Designing a nanobody against a SnoaL-like polyketide cyclase

The target is a SnoaL-like polyketide cyclase from Bacteroidales: MNTNRQLIEQFLQFINTGDAAIGKPIISDDVIFYAPTSPEPMKGFEGYMGVLAMMRGAMPDIQWKIEETISEGDKILVRYTMTGTQTQPLMGMPATGKKICVTAMNIYEFKDGKIIREHGLPDMFSLLMQLGVIPAPGQ

The starting nanobody, numbered sequentially rather than by an antibody scheme, is: QVQLVESGGGLVQAGDSLRLSCAASGRTDGLHQVGWFRQAPGKERERVASIYASPDIADYADSVKGRFTISRDNAKRTLYLQMNTLKPEDTAVYYCAAADFGAEVYWGQGTQVTVSS

Folding the sequences together gives this model.
Amino acid sequence: MNTNRQLIEQFLQFINTGDAAIGKPIISDDVIFYAPTSPEPMKGFEGYMGVLAMMRGAMPDIQWKIEETISEGDKILVRYTMTGTQTQPLMGMPATGKKICVTAMNIYEFKDGKIIREHGLPDMFSLLMQLGVIPAPGQ
Amino acid sequence: QVQLVESGGGLVQAGDSLRLSCAASGRTDGLHQVGWFRQAPGKERERVASIYASPDIADYADSVKGRFTISRDNAKRTLYLQMNTLKPEDTAVYYCAAADFGAEVYWGQGTQVTVSS
Repeated sequence: MNTNRQLIEQFLQFINTGDAAIGKPIISDDVIFYAPTSPEPMKGFEGYMGVLAMMRGAMPDIQWKIEETISEGDKILVRYTMTGTQTQPLMGMPATGKKICVTAMNIYEFKDGKIIREHGLPDMFSLLMQLGVIPAPGQ
Repeated sequence: QVQLVESGGGLVQAGDSLRLSCAASGRTDGLHQVGWFRQAPGKERERVASIYASPDIADYADSVKGRFTISRDNAKRTLYLQMNTLKPEDTAVYYCAAADFGAEVYWGQGTQVTVSS
């Protein structure tokens, strides 16, 4: 059985490629996840693939890089740098053609060699400012 | 729709402390991230501090780390910025901001902070 850290390394390969064959063995069919697309938690590997496909579709060159991890029990906090170029619409924002480099913090919970929960915390202020969609007051 | 109103700005001496408050009203249950920005004369607006709606993870600009603390009181729908050891370079208009899950950003009107040497 892989260690939780080894599962995170494989998960990174999964999100950086979008290859379901990499992610499916390490993610619970009933995974619970929180994403910036909804205040309600979402469930299921297929739902997770949908959110990932939306992100990778809007930014085909999107990449996550692990900057640090903090582990405690069955949880790992991962701090990522997320880079990409927005060439298609994303979350109601028109394609901007702009490059981003933003921090995201994700908390993962593990059980029986699989990810069972993810709470994603992208830095939305940085993302929106870099995409040019946060105007200055009075502009 | 979310409305944000800042208060607590003013004129102070270098080394003093101030606490800014931001009262939120409207549909605040859809907010993802809230924070404080500032804009000094002739400069671009910069983030000072921000905190996620859940969990309470805060982030700070390097220039204010160790001096400023962001916090919130969910029962009062209020965001705070405690500013200690103020410097003249902290002089700016300070804005409260909130981002919702629909990629909408809400801004307050701003409150002036002036730190004299």

Every structure and every change in binding described here is a computer prediction, not a measurement.

The binder's Y52, in CDR2, lies against target L121 and P122 and hydrogen-bonds to the backbone from L121 to D123. What happens with Y to D at position 52? Computed binding goes down sharply. The candidate cannot be placed reliably on the target, probably because a short, charged aspartate supplies neither the ring's surface nor the hydroxyl's reach.

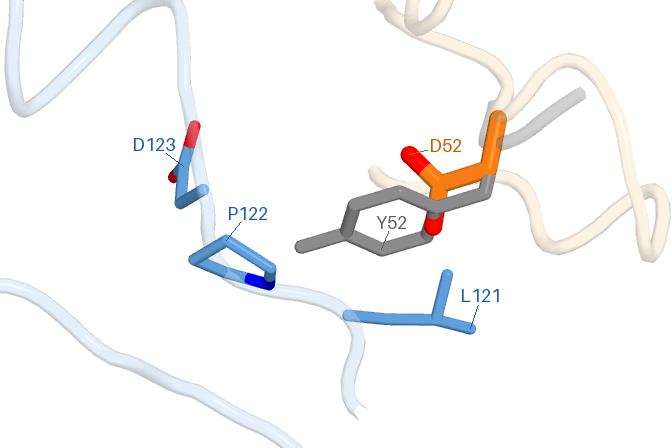
Y to D at position 52, with the old side chain in gray, the new one in orange and target L121, P122 and D123 in blue. These views use one predicted model apiece and draw its polar contacts as dashes; a bond that most other predictions lack is treated as absent in the text.

How does Y to V at position 52 fare against that same stretch of target? Again computed binding goes far down, and no dependable bound structure emerges. Valine is hydrophobic, but it is short and its side chain cannot hydrogen-bond, so greasiness alone appears insufficient.

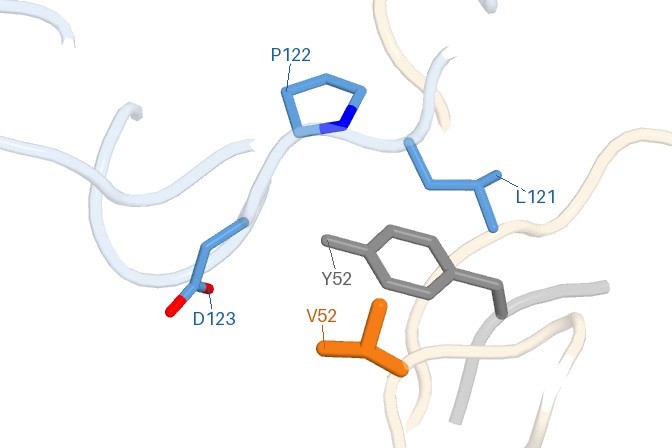
Y to V at position 52, beside target L121, P122 and D123.

And if the tyrosine's packing and backbone bonds are handed to glutamate, with Y to E at position 52? Computed binding drops steeply, leaving the binder's placement uncertain. Glutamate reaches farther than aspartate, but it still lacks a ring and may be repelled by target D123. The starting design remains the running best.

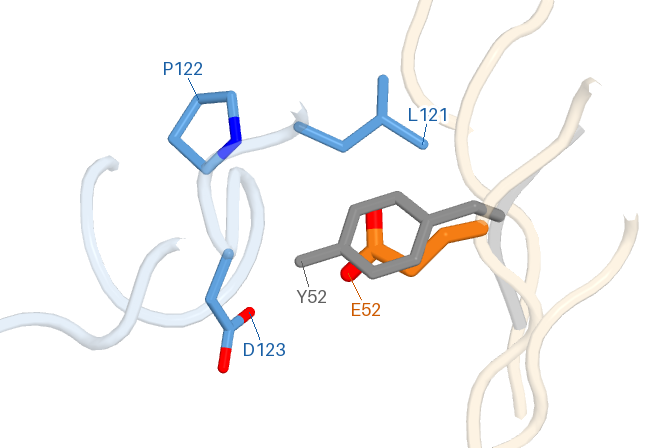
Y to E at position 52, with target L121, P122 and D123.

The binder's G35, in CDR1, only grazes F125 on a target helix. What does G to A at position 35 do? Computed binding holds about level, and the edit is not kept. The new methyl meets F125 while binder S50 loses its contact with that ring, so one contact may simply replace another.

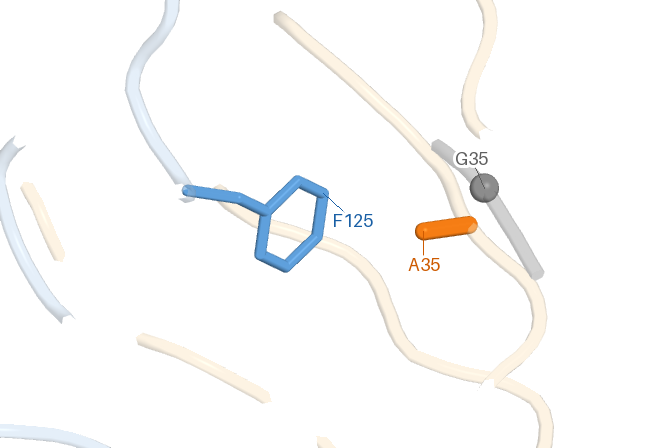
G to A at position 35, next to target F125.

Would G to S at position 35, at the same edge of target F125, behave differently? Here computed binding goes down. As with alanine, the new side chain touches F125 and binder S50 no longer does. The difference may be the cost of burying a polar hydroxyl beside a nonpolar ring.

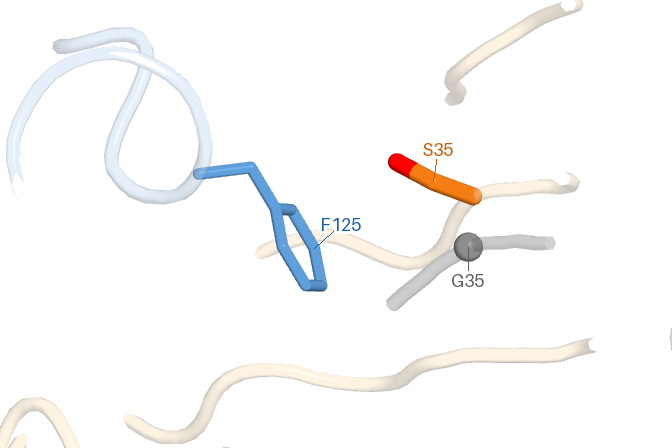
G to S at position 35, next to target F125.

In CDR2, the binder's P55 rests on L121 of a target strand. What follows from P to V at position 55? Computed binding goes up, and this candidate becomes the running best. Valine rests on the same leucine, so the contacts alone do not explain the gain. Its branched shape may fit better, or the loop may relax without proline.

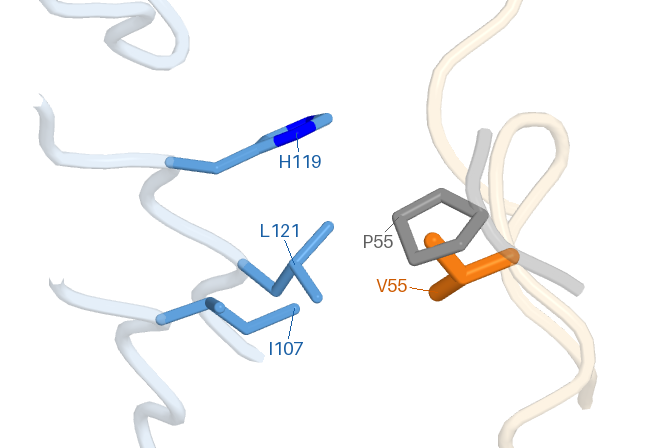
P to V at position 55, with target I107, H119 and L121.

Next door, binder S54 lightly brushes target H119 and L121. Does S to R at position 54 change anything? Computed binding stays about the same, so serine is retained. The arginine finds no lasting partner, perhaps because it points toward solvent, and binder A103 loses touch with target M93.

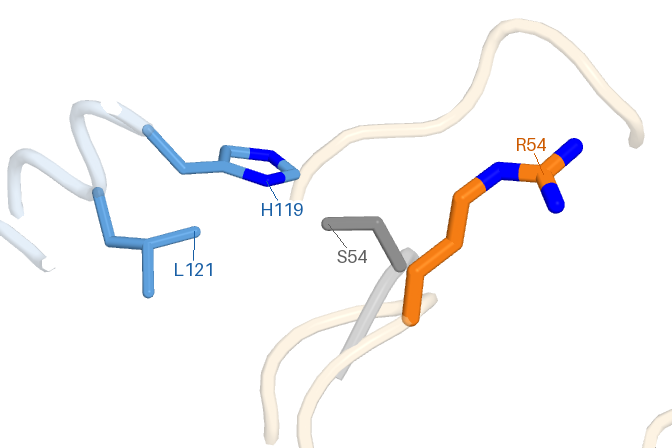
S to R at position 54, near target H119 and L121.

The binder's H32, in CDR1, touches target L121, P122 and M124 and hydrogen-bonds to the P122 backbone. What comes of H to V at position 32? There is little change in computed binding, and histidine stays. Valine keeps only the M124 contact. Elsewhere, binder R45 meets target A136, and binder D59 is no longer close to the like-charged target D123, which may offset the losses.

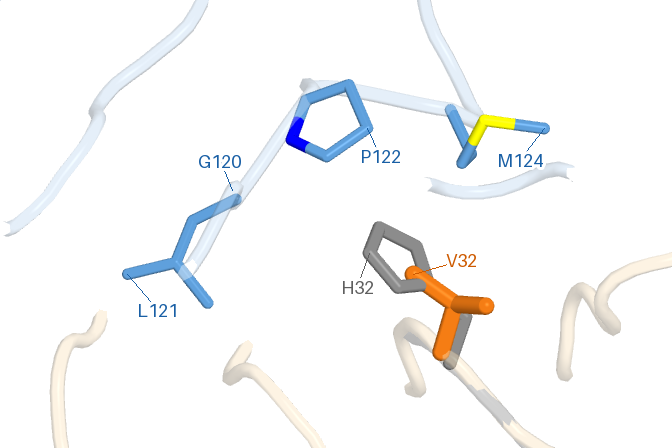
H to V at position 32, among target G120, L121, P122 and M124.

In CDR3, binder A99 sits against target F125. Where does A to V at position 99 lead? Computed binding goes up, and V99 joins V55 in the running best. Valine reaches target M124 as well as F125, although binder A103 leaves target M93. The extra methyl groups plausibly fill space against this hydrophobic helix.

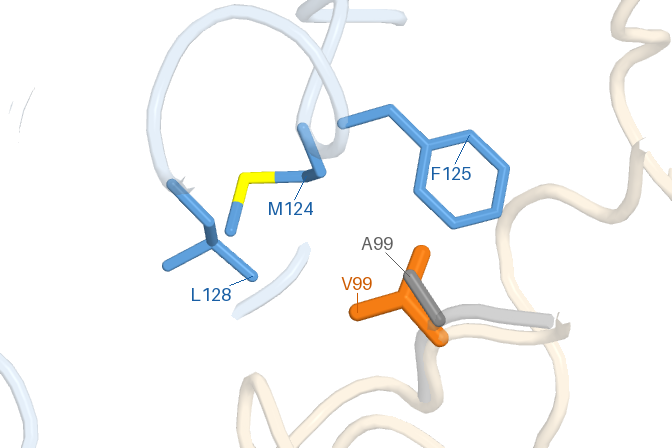
A to V at position 99, facing target M124, F125 and L128.

With V99 in place, binder S54 still only skims target H119 and L121. How does S to R at position 54 do in this setting? Computed binding is again essentially unchanged, and the edit is left behind. This time arginine lies against target P39 and hydrogen-bonds to its backbone, but pinning down a long, flexible side chain may cost as much as it earns.

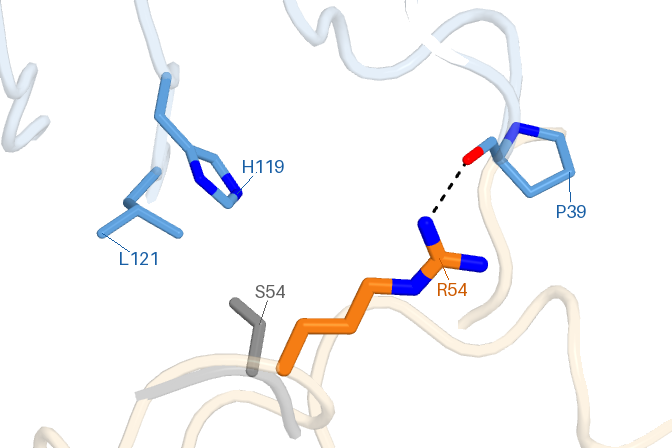
S to R at position 54, with target P39, H119 and L121.

Binder G35 still makes only glancing contact with target F125. What about G to F at position 35? Computed binding goes down a long way, and the prediction settles on no reliable arrangement. A space that tolerates a methyl group probably has no room for a whole ring.

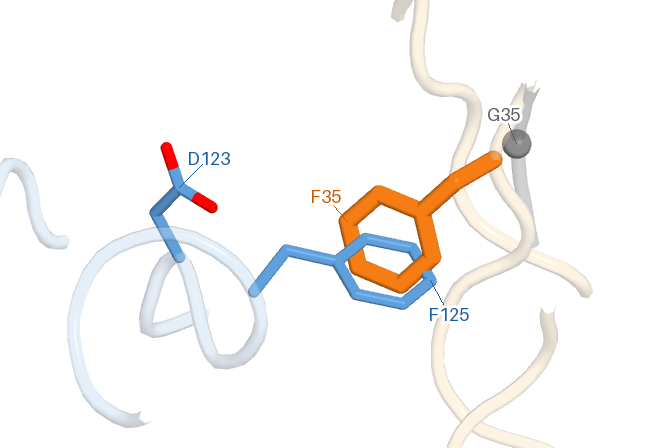
G to F at position 35, overlaid on the earlier design's pose, with target D123 and F125.

The binder's Q33, in CDR1, hydrogen-bonds to target D123 and to the backbone of M124 and F125, and also leans on F125. What is the effect of Q to R at position 33? Computed binding falls heavily. The nanobody adopts a different pose, in which arginine holds no consistent contact. Glutamine's amide both donates and accepts hydrogen bonds, whereas arginine's longer side chain only donates, which likely mismatches this site.

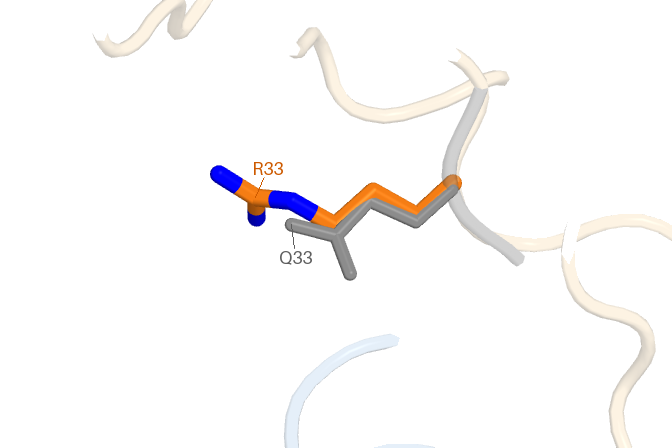
Q to R at position 33, with the two binders superimposed and no target residue drawn.

Binder Y52 retains its packing and backbone bonds along target L121 to D123. Now that V55 and V99 are present, what does Y to V at position 52 give? Computed binding goes down by a wide margin. Valine scarcely reaches L121, and binder V99 loses its contact with target M124. The gains elsewhere apparently cannot replace the tyrosine.

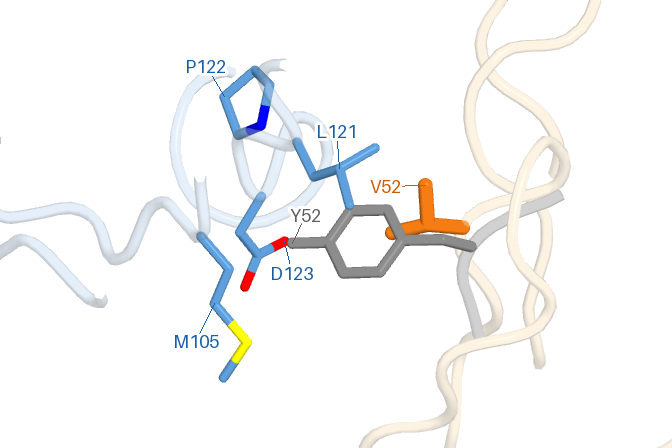
Y to V at position 52, with target M105, L121, P122 and D123.

Binder H32 still lies across target L121, P122 and M124, bonded to the P122 backbone. How does H to Y at position 32 turn out? Computed binding goes up, and Y32 is carried forward. Tyrosine keeps the backbone bond and the L121 and M124 contacts, and trades packing against P122 for target P36, while binder V99 gives up M124. The larger ring may help by spanning to another target loop.

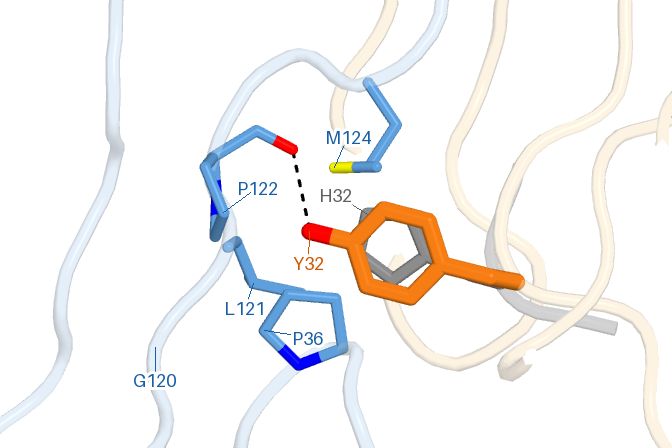
H to Y at position 32, among target P36, G120, L121, P122 and M124.

In CDR3, binder F101 covers P36, S38 and P39 of that target loop. What does F to V at position 101 bring? Computed binding goes down, even though binder R45 gains a hydrogen bond to the backbone of target P135. Valine still touches S38 and P39 but misses P36, suggesting that the broad ring matters. Aromatic faces often stack well on prolines.

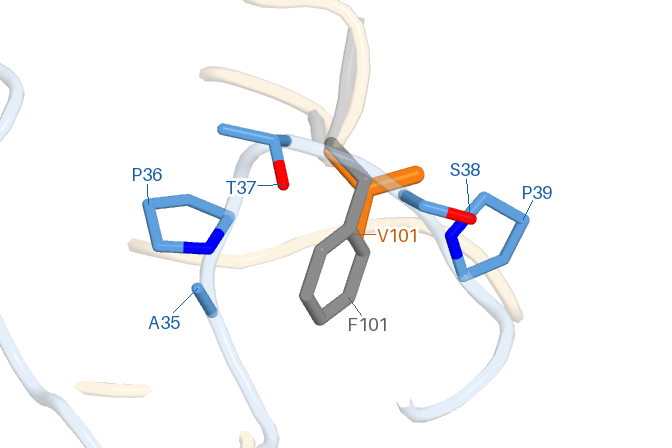
F to V at position 101, along target A35 through P39.

The binder's S50, in CDR2, borders target F125. Does S to N at position 50 shift the balance? Computed binding hardly moves, and serine remains. Asparagine also touches F125, and binder R47 and S54 gain hydrogen bonds to target S126 and H119, respectively. However, binder Y32 loses target L121, and binder Y52 loses its L121 backbone bond and its packing against target P122. The changes seem to cancel.

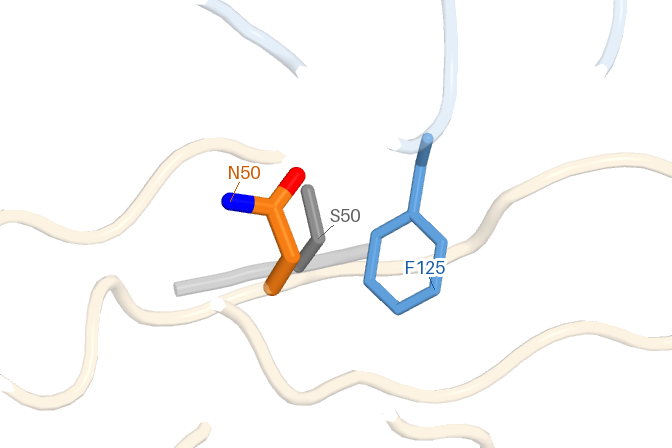
S to N at position 50, beside target F125.

Binder Q33 both touches target F125 and hydrogen-bonds along D123 to F125. What results from Q to L at position 33? Computed binding goes down steeply, with no trustworthy placement of the candidate. Leucine is close to glutamine in size but has no polar group, which points to the hydrogen bonds as the important part.

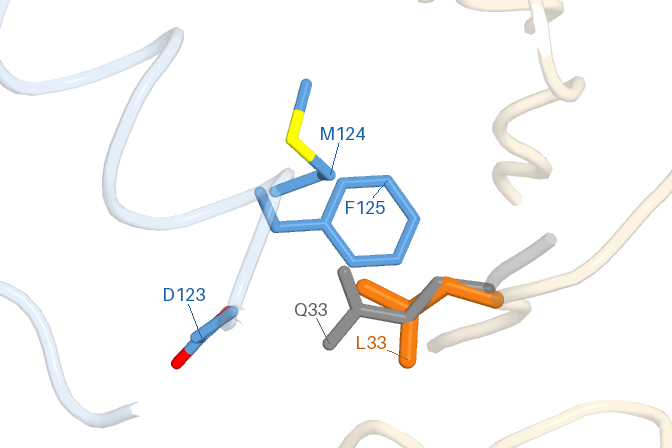
Q to L at position 33, overlaid on the earlier design's pose, with target D123, M124 and F125.

Binder A58, in CDR2, has no regular contact with the target. What does A to P at position 58 do? Computed binding is about as before, and the edit is not adopted. Proline likewise has no stable partner, probably because this position lies outside the interface. Binder A103 picks up a contact with target L128, to no evident benefit.

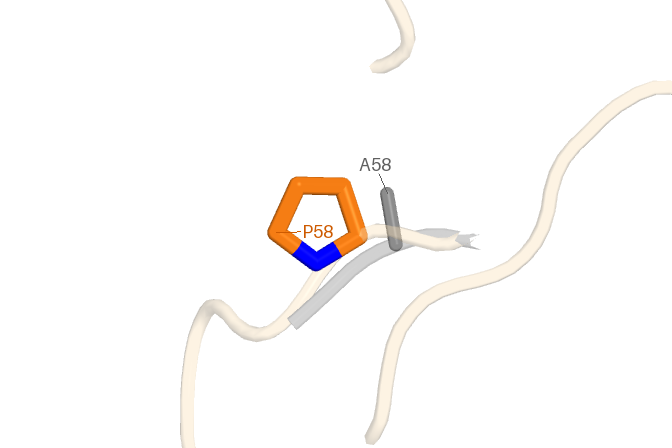
A to P at position 58, with no target residue near enough to be drawn.

The best design overall combines P to V at position 55, A to V at position 99 and H to Y at position 32. Its computed binding is far above that of the start, and its interface is predicted with confidence. Its sequence is: QVQLVESGGGLVQAGDSLRLSCAASGRTDGLYQVGWFRQAPGKERERVASIYASVDIADYADSVKGRFTISRDNAKRTLYLQMNTLKPEDTAVYYCAAVDFGAEVYWGQGTQVTVSS

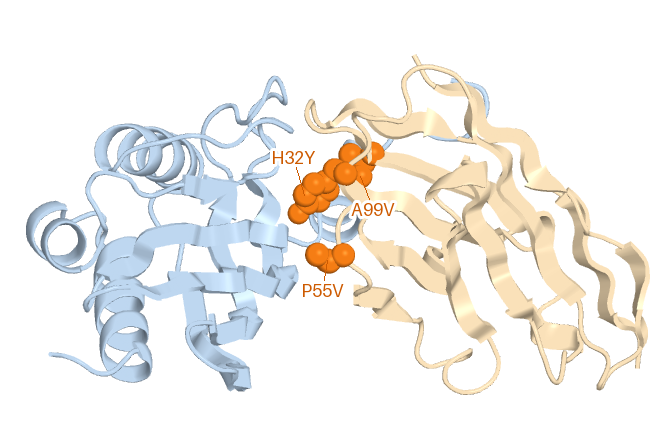
The final complex, with the target in pale blue, the binder in pale orange and the side chains that differ from the start as orange spheres.

Against this target, the predictions favor a binder that grips the stretch from L121 to F125 with well-placed hydrogen bonds surrounded by hydrophobic packing. Binder Q33 and Y52 appear to be the anchors, one supplying an amide and the other a ring with a hydroxyl. Around them, the predictions favor valine at binder position 55 against target L121, valine at 99 against target F125, and aromatic rings at 32 and 101 that reach target P36.

The binder's framework also takes part in the modelled interface, though no edit tests it. Its F37 meets target F125 and M129, its R47 forms a salt bridge with target D123, and its R45, Y95 and W107 lie along target I134 to P137.

The predictions disfavor acidic or small hydrophobic replacements for binder Y52, arginine or leucine in place of Q33, and shrinking F101 to valine. Binder position 35 does best as glycine or alanine, without a hydroxyl or a bulky ring. The edits tried at positions 50, 54 and 58 leave computed binding about level, so a new contact is worth weighing against whatever it displaces.